Student: What is the target, and where does the binder sit on it?

Tutor: It is a PRC-barrel domain-containing protein from Cuniculiplasma, possibly just one domain of it. The binder, a nanobody, covers a largely hydrophobic patch of strands, loops and a short helix, with charges at the rim. Every structure and binding verdict here comes from computation, not experiment.

Student: The target sequence is: MNYIAMTLKRLKKVSGKSIATSDGRIVGRIVDFITDEGTGSIMEILAVPAPGKIENLKKDMDGRYIIPYSIVRPGQDFLVVDAEKLRRLK

The starting nanobody is: QVQLQESGGGLVQAGGSLRLSCVASGRTISEDPMVWFRQAPGKERKFVAAIFLDIERYAESVKGRFTISRDNAKNTVHLQMNSLKPEDTAVYYCHSQELGGEASYWGKGTQVTVSS

The predicted pose of the binder on its target:
């Protein structure tokens, strides 16, 4: 019982922070990020998609959204994708 | 004025451990990506470990030996270094990458020397 409770606690703690657009659409939950190995700079954020479709975001082979770090801002309970910058992605 | 100050470096024998700390002032770093780099004499700075929203990333050369962590109450990031090797000898730098901005900040570094 104790090891099961500890396992559930760890799973709860690794649940990613939510990410949404500045115009109120839910994007998903953050699960990873990609760095430039040379500079160590964070380049992209990886998020498991919420239901619905978010335009102009590419997905990786596992179906996670690839979100450029440069279009993301802090928020109260979640990270925020700048909706204007999102529309300008190719 | 944001400042990062590293501490905890020193001389240690191979196989030993050190715990580095990076204390930030002038800005709350709880939501910033925080990165440790190291620079050996005559070499370029190299990525060691990063923490962002409790997601941890490590250079392959330190996986399983180093652990990055964050203490938001003390505005501090730590690097626990175990099973140290002579090749870990370097100046270790803390780096803050501001979320939502273009600013980044470097500490002055702390020397880690691992003797064989």

How do they meet?

Tutor: Numbering runs sequentially along each chain, with no antibody scheme. In CDR1, binder Glu31 pairs with target Lys17. In CDR2, binder Phe52 lies against target Phe33, Ile42, Ile45 and Tyr69, while binder Arg57 pairs with target Asp32. CDR3 reaches target Tyr69, Arg73 and Pro74. Each mutant edits the parent, meaning the best binder so far.

Student: Does P33A weaken the interaction?

Tutor: No, it is predicted to tighten, so this becomes the parent. In CDR1, proline packs on target Ile42 and Tyr69. Alanine keeps Ile42 and makes a backbone hydrogen bond to Tyr69, perhaps because it has the amide hydrogen proline lacks. Binder Gln97 and Gly100 also gain backbone bonds, to target Tyr69 and Val72.

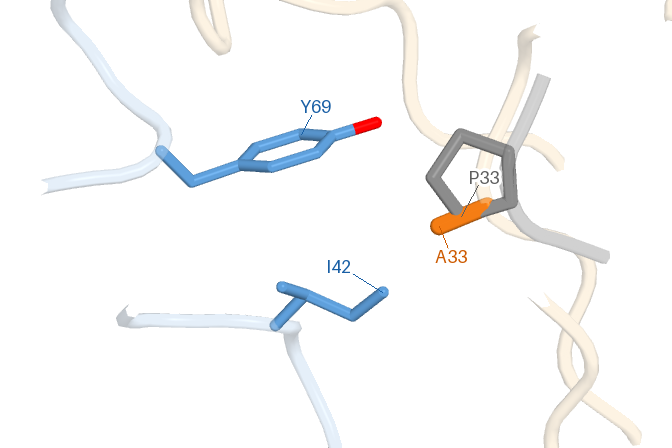
P33A beside target Ile42 and Tyr69, with the old side chain gray, the new one orange and target residues blue. The close-ups each come from a single predicted structure, whose polar contacts are dashed; the text counts only contacts that most of the models share.

Student: Would L99P help or hurt?

Tutor: Hurt, by prediction. This CDR3 leucine touches target Tyr69, Val72, Arg73, Pro74 and Leu79; proline keeps only Arg73 and Pro74. Backbone bonds to Tyr69 from binder positions 99 and 97 also disappear, plausibly adding to the cost.

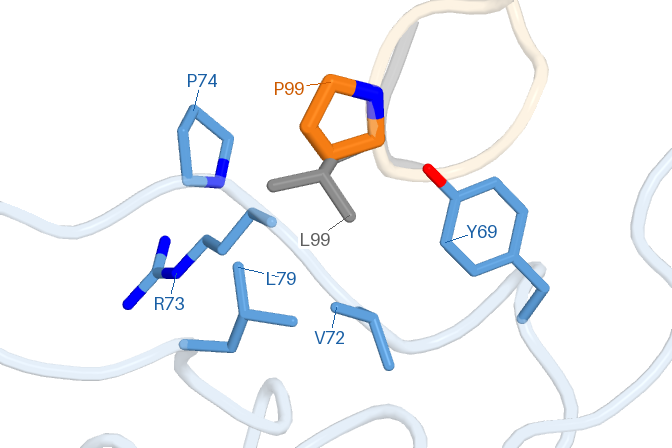
L99P with target Tyr69, Val72, Arg73, Pro74 and Leu79.

Student: What would you expect from E31G with R57W?

Tutor: Much weaker predicted binding, with no reliable pose. The pair removes the charges that form salt bridges to target Lys17 and Asp32. That may explain it, but neither edit can be blamed individually.

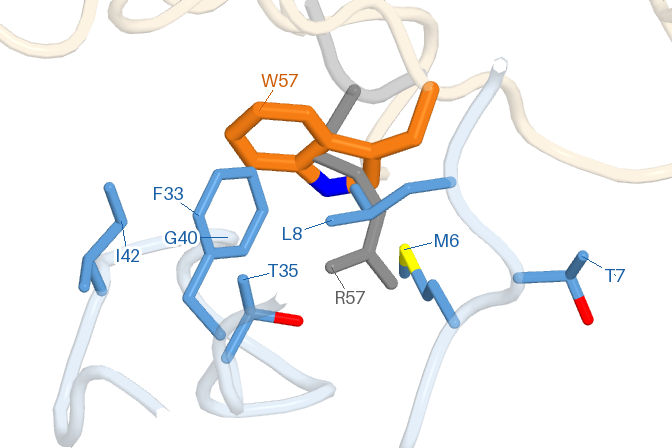
R57W with target residues including Phe33, Thr35, Gly40 and Ile42.

Student: How does F52I look?

Tutor: Very poor; predicted binding deteriorates so far that the placement is uncertain. The parent's ring touches target Phe33, Ile42, Ile45, Tyr69 and Leu79. Isoleucine is hydrophobic too, but it branches next to the backbone and probably fits this spot badly.

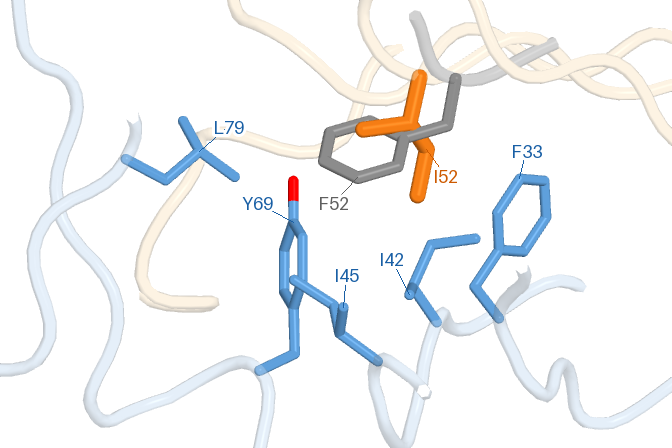
F52I with target Phe33, Ile42, Ile45, Tyr69 and Leu79.

Student: Where does F52D with Q97Y stand relative to the parent?

Tutor: Far behind in the predictions, without a trustworthy pose. Aspartate brings charge to a hydrophobic patch, and tyrosine replaces a CDR3 glutamine that bonds to the backbone of target Ile42. Either could be costly.

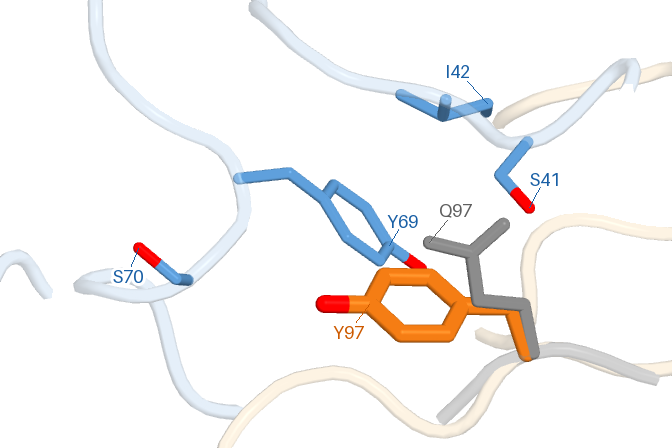
Q97Y laid onto the parent's pose, with target Ser41, Ile42, Tyr69 and Ser70.

Student: F52L: good idea or bad?

Tutor: Bad on this parent; predicted binding drops. Leucine holds target Phe33 and Ile45 but lets go of Ile42, Tyr69 and Leu79. It seems to cover less of the patch than the ring does.

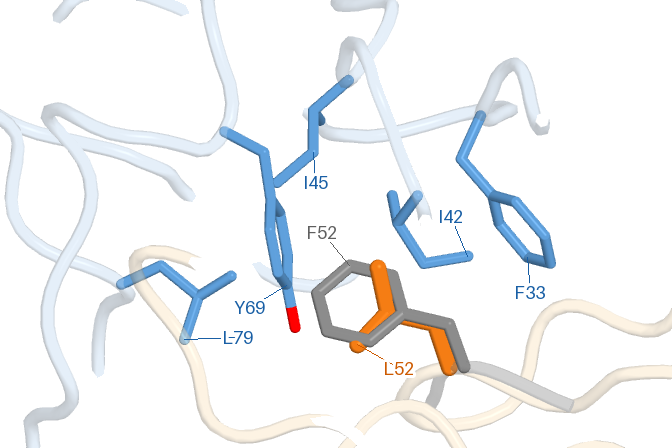
F52L with target Phe33, Ile42, Ile45, Tyr69 and Leu79.

Student: Does A33W weaken the interaction?

Tutor: Yes, in the model. Tryptophan retains alanine's contacts, adds target Phe33 and Thr35, and bonds to the backbone of target Gly40. But binder Ala50 loses target Phe33, so the bulky ring may be crowding out existing packing.

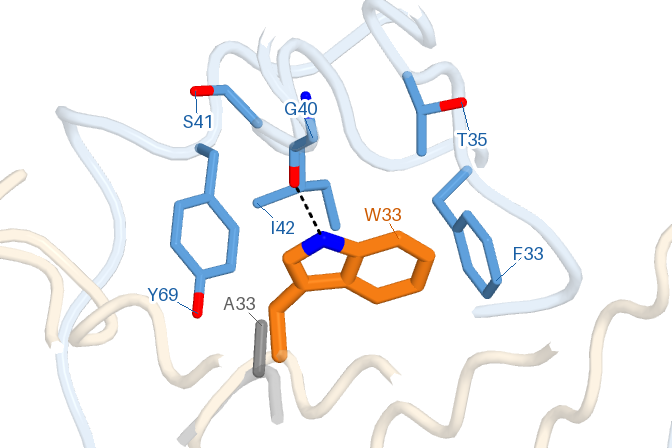
A33W with target Phe33, Thr35, Gly40, Ile42 and Tyr69.

Student: Would F52S with G100Y help or hurt?

Tutor: The prediction is that it hurts badly, leaving no dependable pose. Serine gives up the ring's hydrophobic surface, while tyrosine adds bulk where the CDR3 backbone bonds to target Tyr69 and Val72. Their effects cannot be separated.

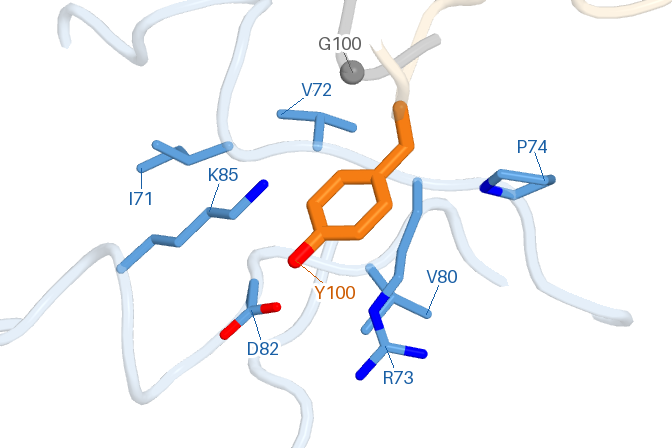
G100Y laid onto the parent's pose, with target Ile71, Val72, Arg73 and Lys85.

Student: What should F52W do to binding?

Tutor: Probably weaken it, the model says. Tryptophan keeps all of phenylalanine's partners and adds target Ile30. However, binder Leu53 loses Ile30, and binder Gln97 loses its backbone bond to target Tyr69. The larger ring apparently displaces its neighbors.

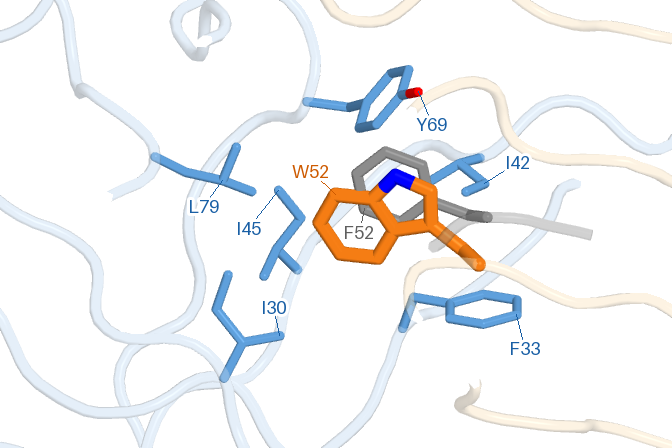
F52W with target Ile30, Phe33, Ile42, Ile45, Tyr69 and Leu79.

Student: How does E31Q with Q97I look?

Tutor: Promising: predicted binding improves, and both edits carry forward. Binder position 31 trades its salt bridge with target Lys17 for packing on Pro74 and Leu79 and a hydrogen bond to the Gly75 backbone. Binder Ile97 keeps only a backbone bond to target Tyr69, and binder Glu102 gains a salt bridge with target Lys85. A neutral amide may suit that loop, though neither edit is isolated.

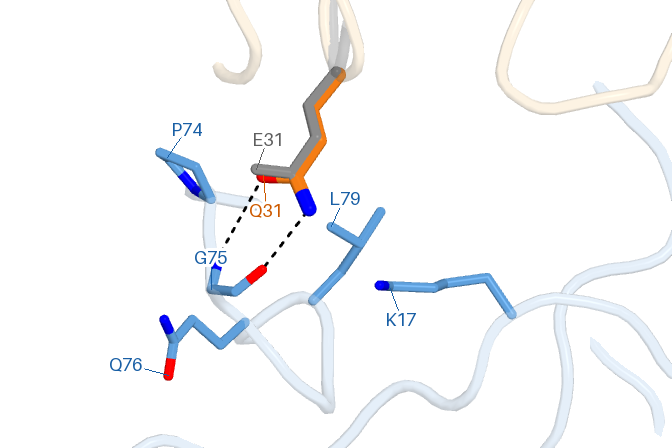
E31Q with target Lys17, Pro74, Gly75 and Leu79.

Student: Where does F52L stand against this parent?

Tutor: Level in the predictions, so the parent stays. Phenylalanine now touches only target Phe33, Ile45 and Tyr69, and leucine keeps the first two, so there may be less to lose. Elsewhere, binder Phe47 and Ile55 gain contacts while Gln31 and Ile97 shed some.

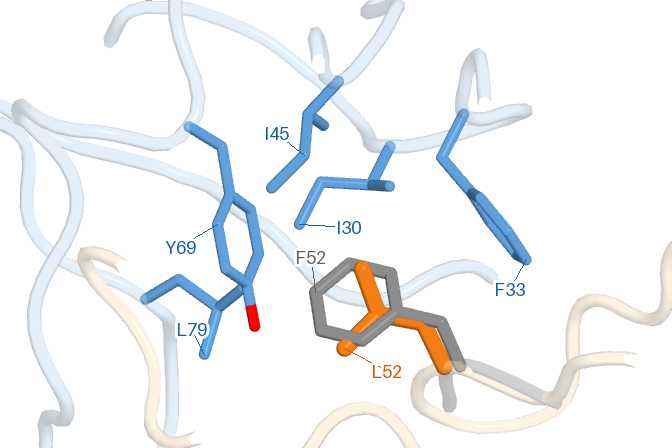
F52L with target Ile30, Phe33, Ile45, Tyr69 and Leu79.

Student: Is R57K a good idea?

Tutor: Yes, predicted affinity rises, and lysine is kept. Like arginine, it pairs with target Asp32, packs on target Phe33 and bonds to that residue's backbone. Binder Gly100 even loses its bond to target Tyr69, so the contacts don't explain the gain.

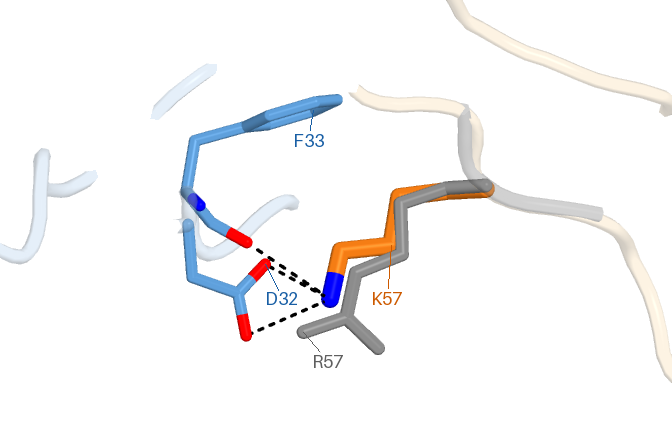
R57K with target Asp32 and Phe33.

Student: Does L99P weaken the interaction on this parent?

Tutor: No, the modelled interaction tightens, and proline carries forward. It gives up target Tyr69 and Val72 but holds Arg73, Pro74 and Leu79. Binder Asp54 gains a salt bridge with target Lys17, while binder Phe52 and Ile55 pick up target Leu79 and Ile30. Unlike before, the leucine has no backbone bond to Tyr69 to forfeit, which may make a rigid ring affordable.

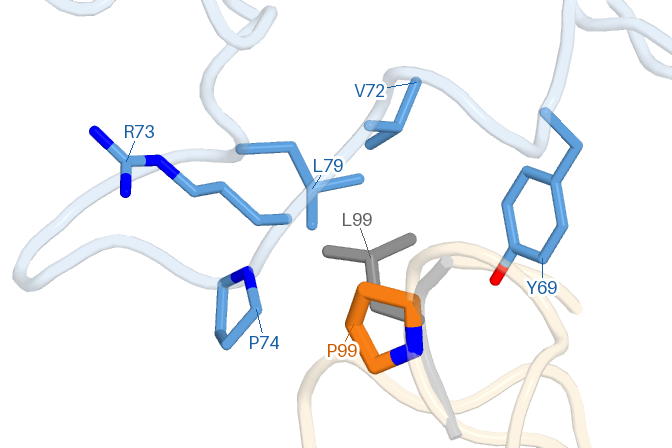
L99P with target Tyr69, Val72, Arg73, Pro74 and Leu79.

Student: Would I97T with P99I help or hurt?

Tutor: Hurt greatly, by prediction. Binder position 97 only grazes the target either way, and Ile99 adds target Tyr69 and Val72. Yet binder Gln31 loses its packing on target Pro74 and Leu79, and the salt bridge to target Lys17 breaks. Those losses may outweigh the gains, whichever edit causes them.

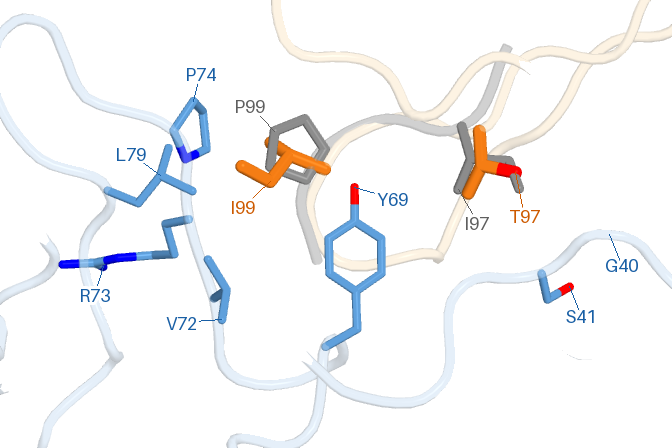
I97T and P99I with target Tyr69, Val72, Arg73, Pro74 and Leu79.

Student: What do you expect from Q31N?

Tutor: A large predicted weakening. Asparagine keeps target Leu79 but loses Pro74 and the bond to the Gly75 backbone; binder Asp54 also parts from target Lys17. The same amide on a side chain one carbon shorter seems unable to reach.

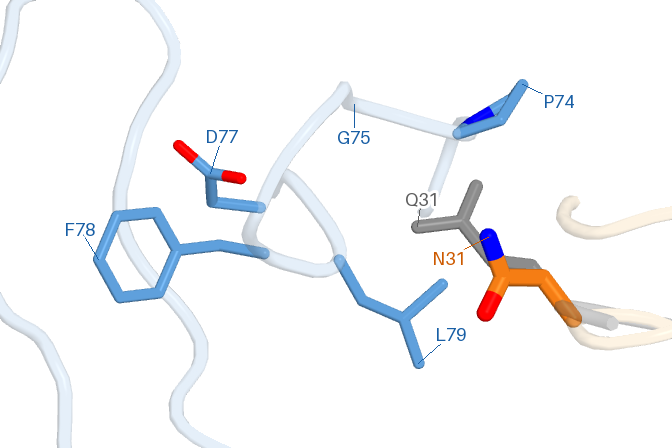
Q31N with target Pro74, Gly75 and Leu79.

Student: How does G100L look?

Tutor: Very poor; computed binding falls sharply. Leucine keeps glycine's backbone bond to target Val72, adds one to Tyr69, and packs on Ile71, Val72, Arg73 and Lys85, while binder Pro99 loses target Leu79. The contacts hardly explain so large a drop; perhaps the loop needs glycine's backbone freedom.

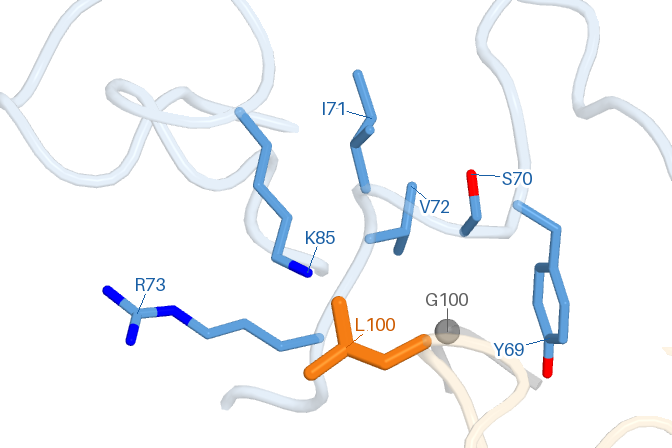
G100L with target Tyr69, Ile71, Val72, Arg73 and Lys85.

Student: Where does F52L with E56T stand?

Tutor: Ahead in the predictions, so it becomes the parent. Leucine keeps only target Phe33, giving up Ile30, Ile45, Tyr69 and Leu79. Next to it in CDR2, threonine brushes target Phe33, where glutamate has no steady contact. That doesn't account for the gain. Removing a negative charge near target Asp32 might help, but neither edit is tried alone on this parent.

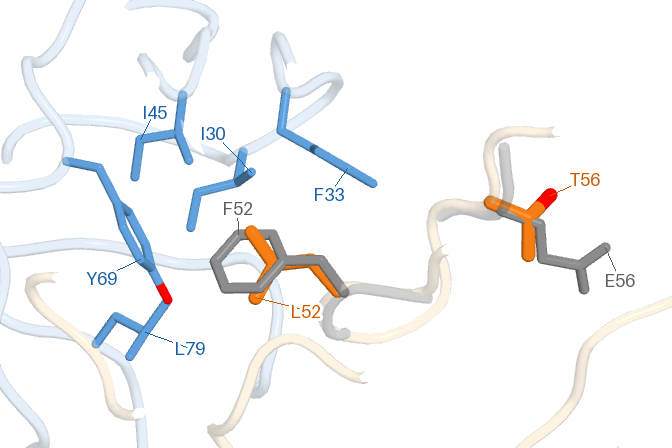
F52L and E56T with target Ile30, Phe33, Ile45, Tyr69 and Leu79.

Student: P99V with G101L: good idea or bad?

Tutor: Bad; predicted binding drops steeply. Valine keeps proline's partners and adds target Tyr69, and leucine packs on target Tyr69 and Ser70, where glycine scarcely touches. Binder Leu52 and Gly100 gain contacts too, though binder Leu53 loses target Ile30. Contacts give no clear reason; replacing both proline and glycine may upset the shape of CDR3.

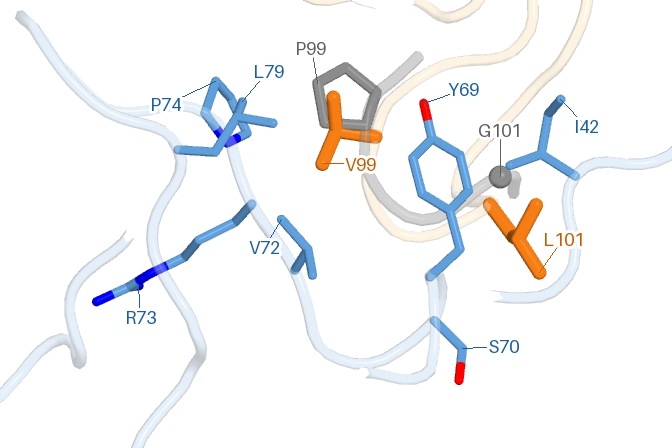
P99V and G101L with target Tyr69, Ser70, Val72, Arg73, Pro74 and Leu79.

Student: Does T56Q weaken the interaction?

Tutor: No, it is essentially unaffected in the model, and the parent stays. Glutamine makes no lasting contact, so threonine's light touch on target Phe33 probably matters little.

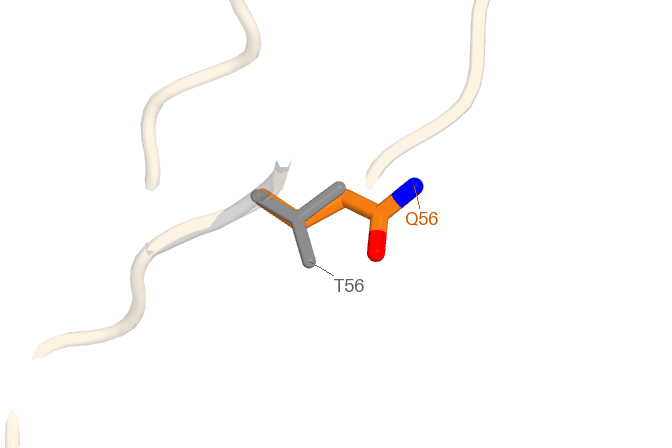
T56Q, with no target residue close enough to be drawn.

Student: Which design comes out best overall?

Tutor: The one carrying E31Q, P33A, F52L, E56T, R57K, Q97I and L99P. It is predicted to bind far better than the start, with a confidently modelled interface.

Its sequence is: QVQLQESGGGLVQAGGSLRLSCVASGRTISQDAMVWFRQAPGKERKFVAAILLDITKYAESVKGRFTISRDNAKNTVHLQMNSLKPEDTAVYYCHSIEPGGEASYWGKGTQVTVSS

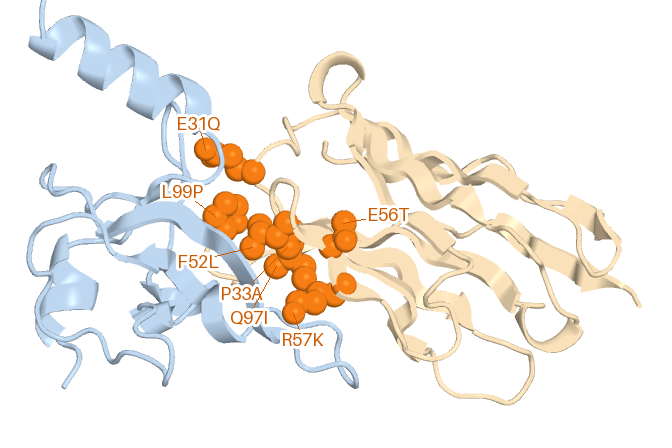
The whole final complex, target pale blue and binder pale orange, with side chains that differ from the start as orange spheres.

Student: So what does this target want from a binder?

Tutor: The predictions favor hydrophobic cover for the target's strand from Ile30 to Phe33, supplied by binder Ala50, Leu52, Leu53 and Ile55. Beside that, they favor binder Lys57 against target Asp32 and binder Asp54 against target Lys17. In the framework, binder Phe37 rests on target Thr39 and Gly40, and binder Phe47 on target Glu37.

For the target's stretch from Val72 to Leu79, they favor binder Gln31, long enough to reach the Gly75 backbone, with Pro99 for packing and Gly100 for a backbone bond. Binder position 33 does best as a small alanine against target Ile42, while position 56 accepts threonine or glutamine.

They disfavor tryptophan at binder positions 33 and 52, isoleucine at 52, asparagine at 31 and bulk at 100. Mutants with a polar residue at 52 or leucine at 101 also fare badly, though always alongside another edit. Extra contacts do not guarantee better predicted binding, and Leu52 and Pro99 are favored only in the company of other edits, so each needs judging on the parent at hand.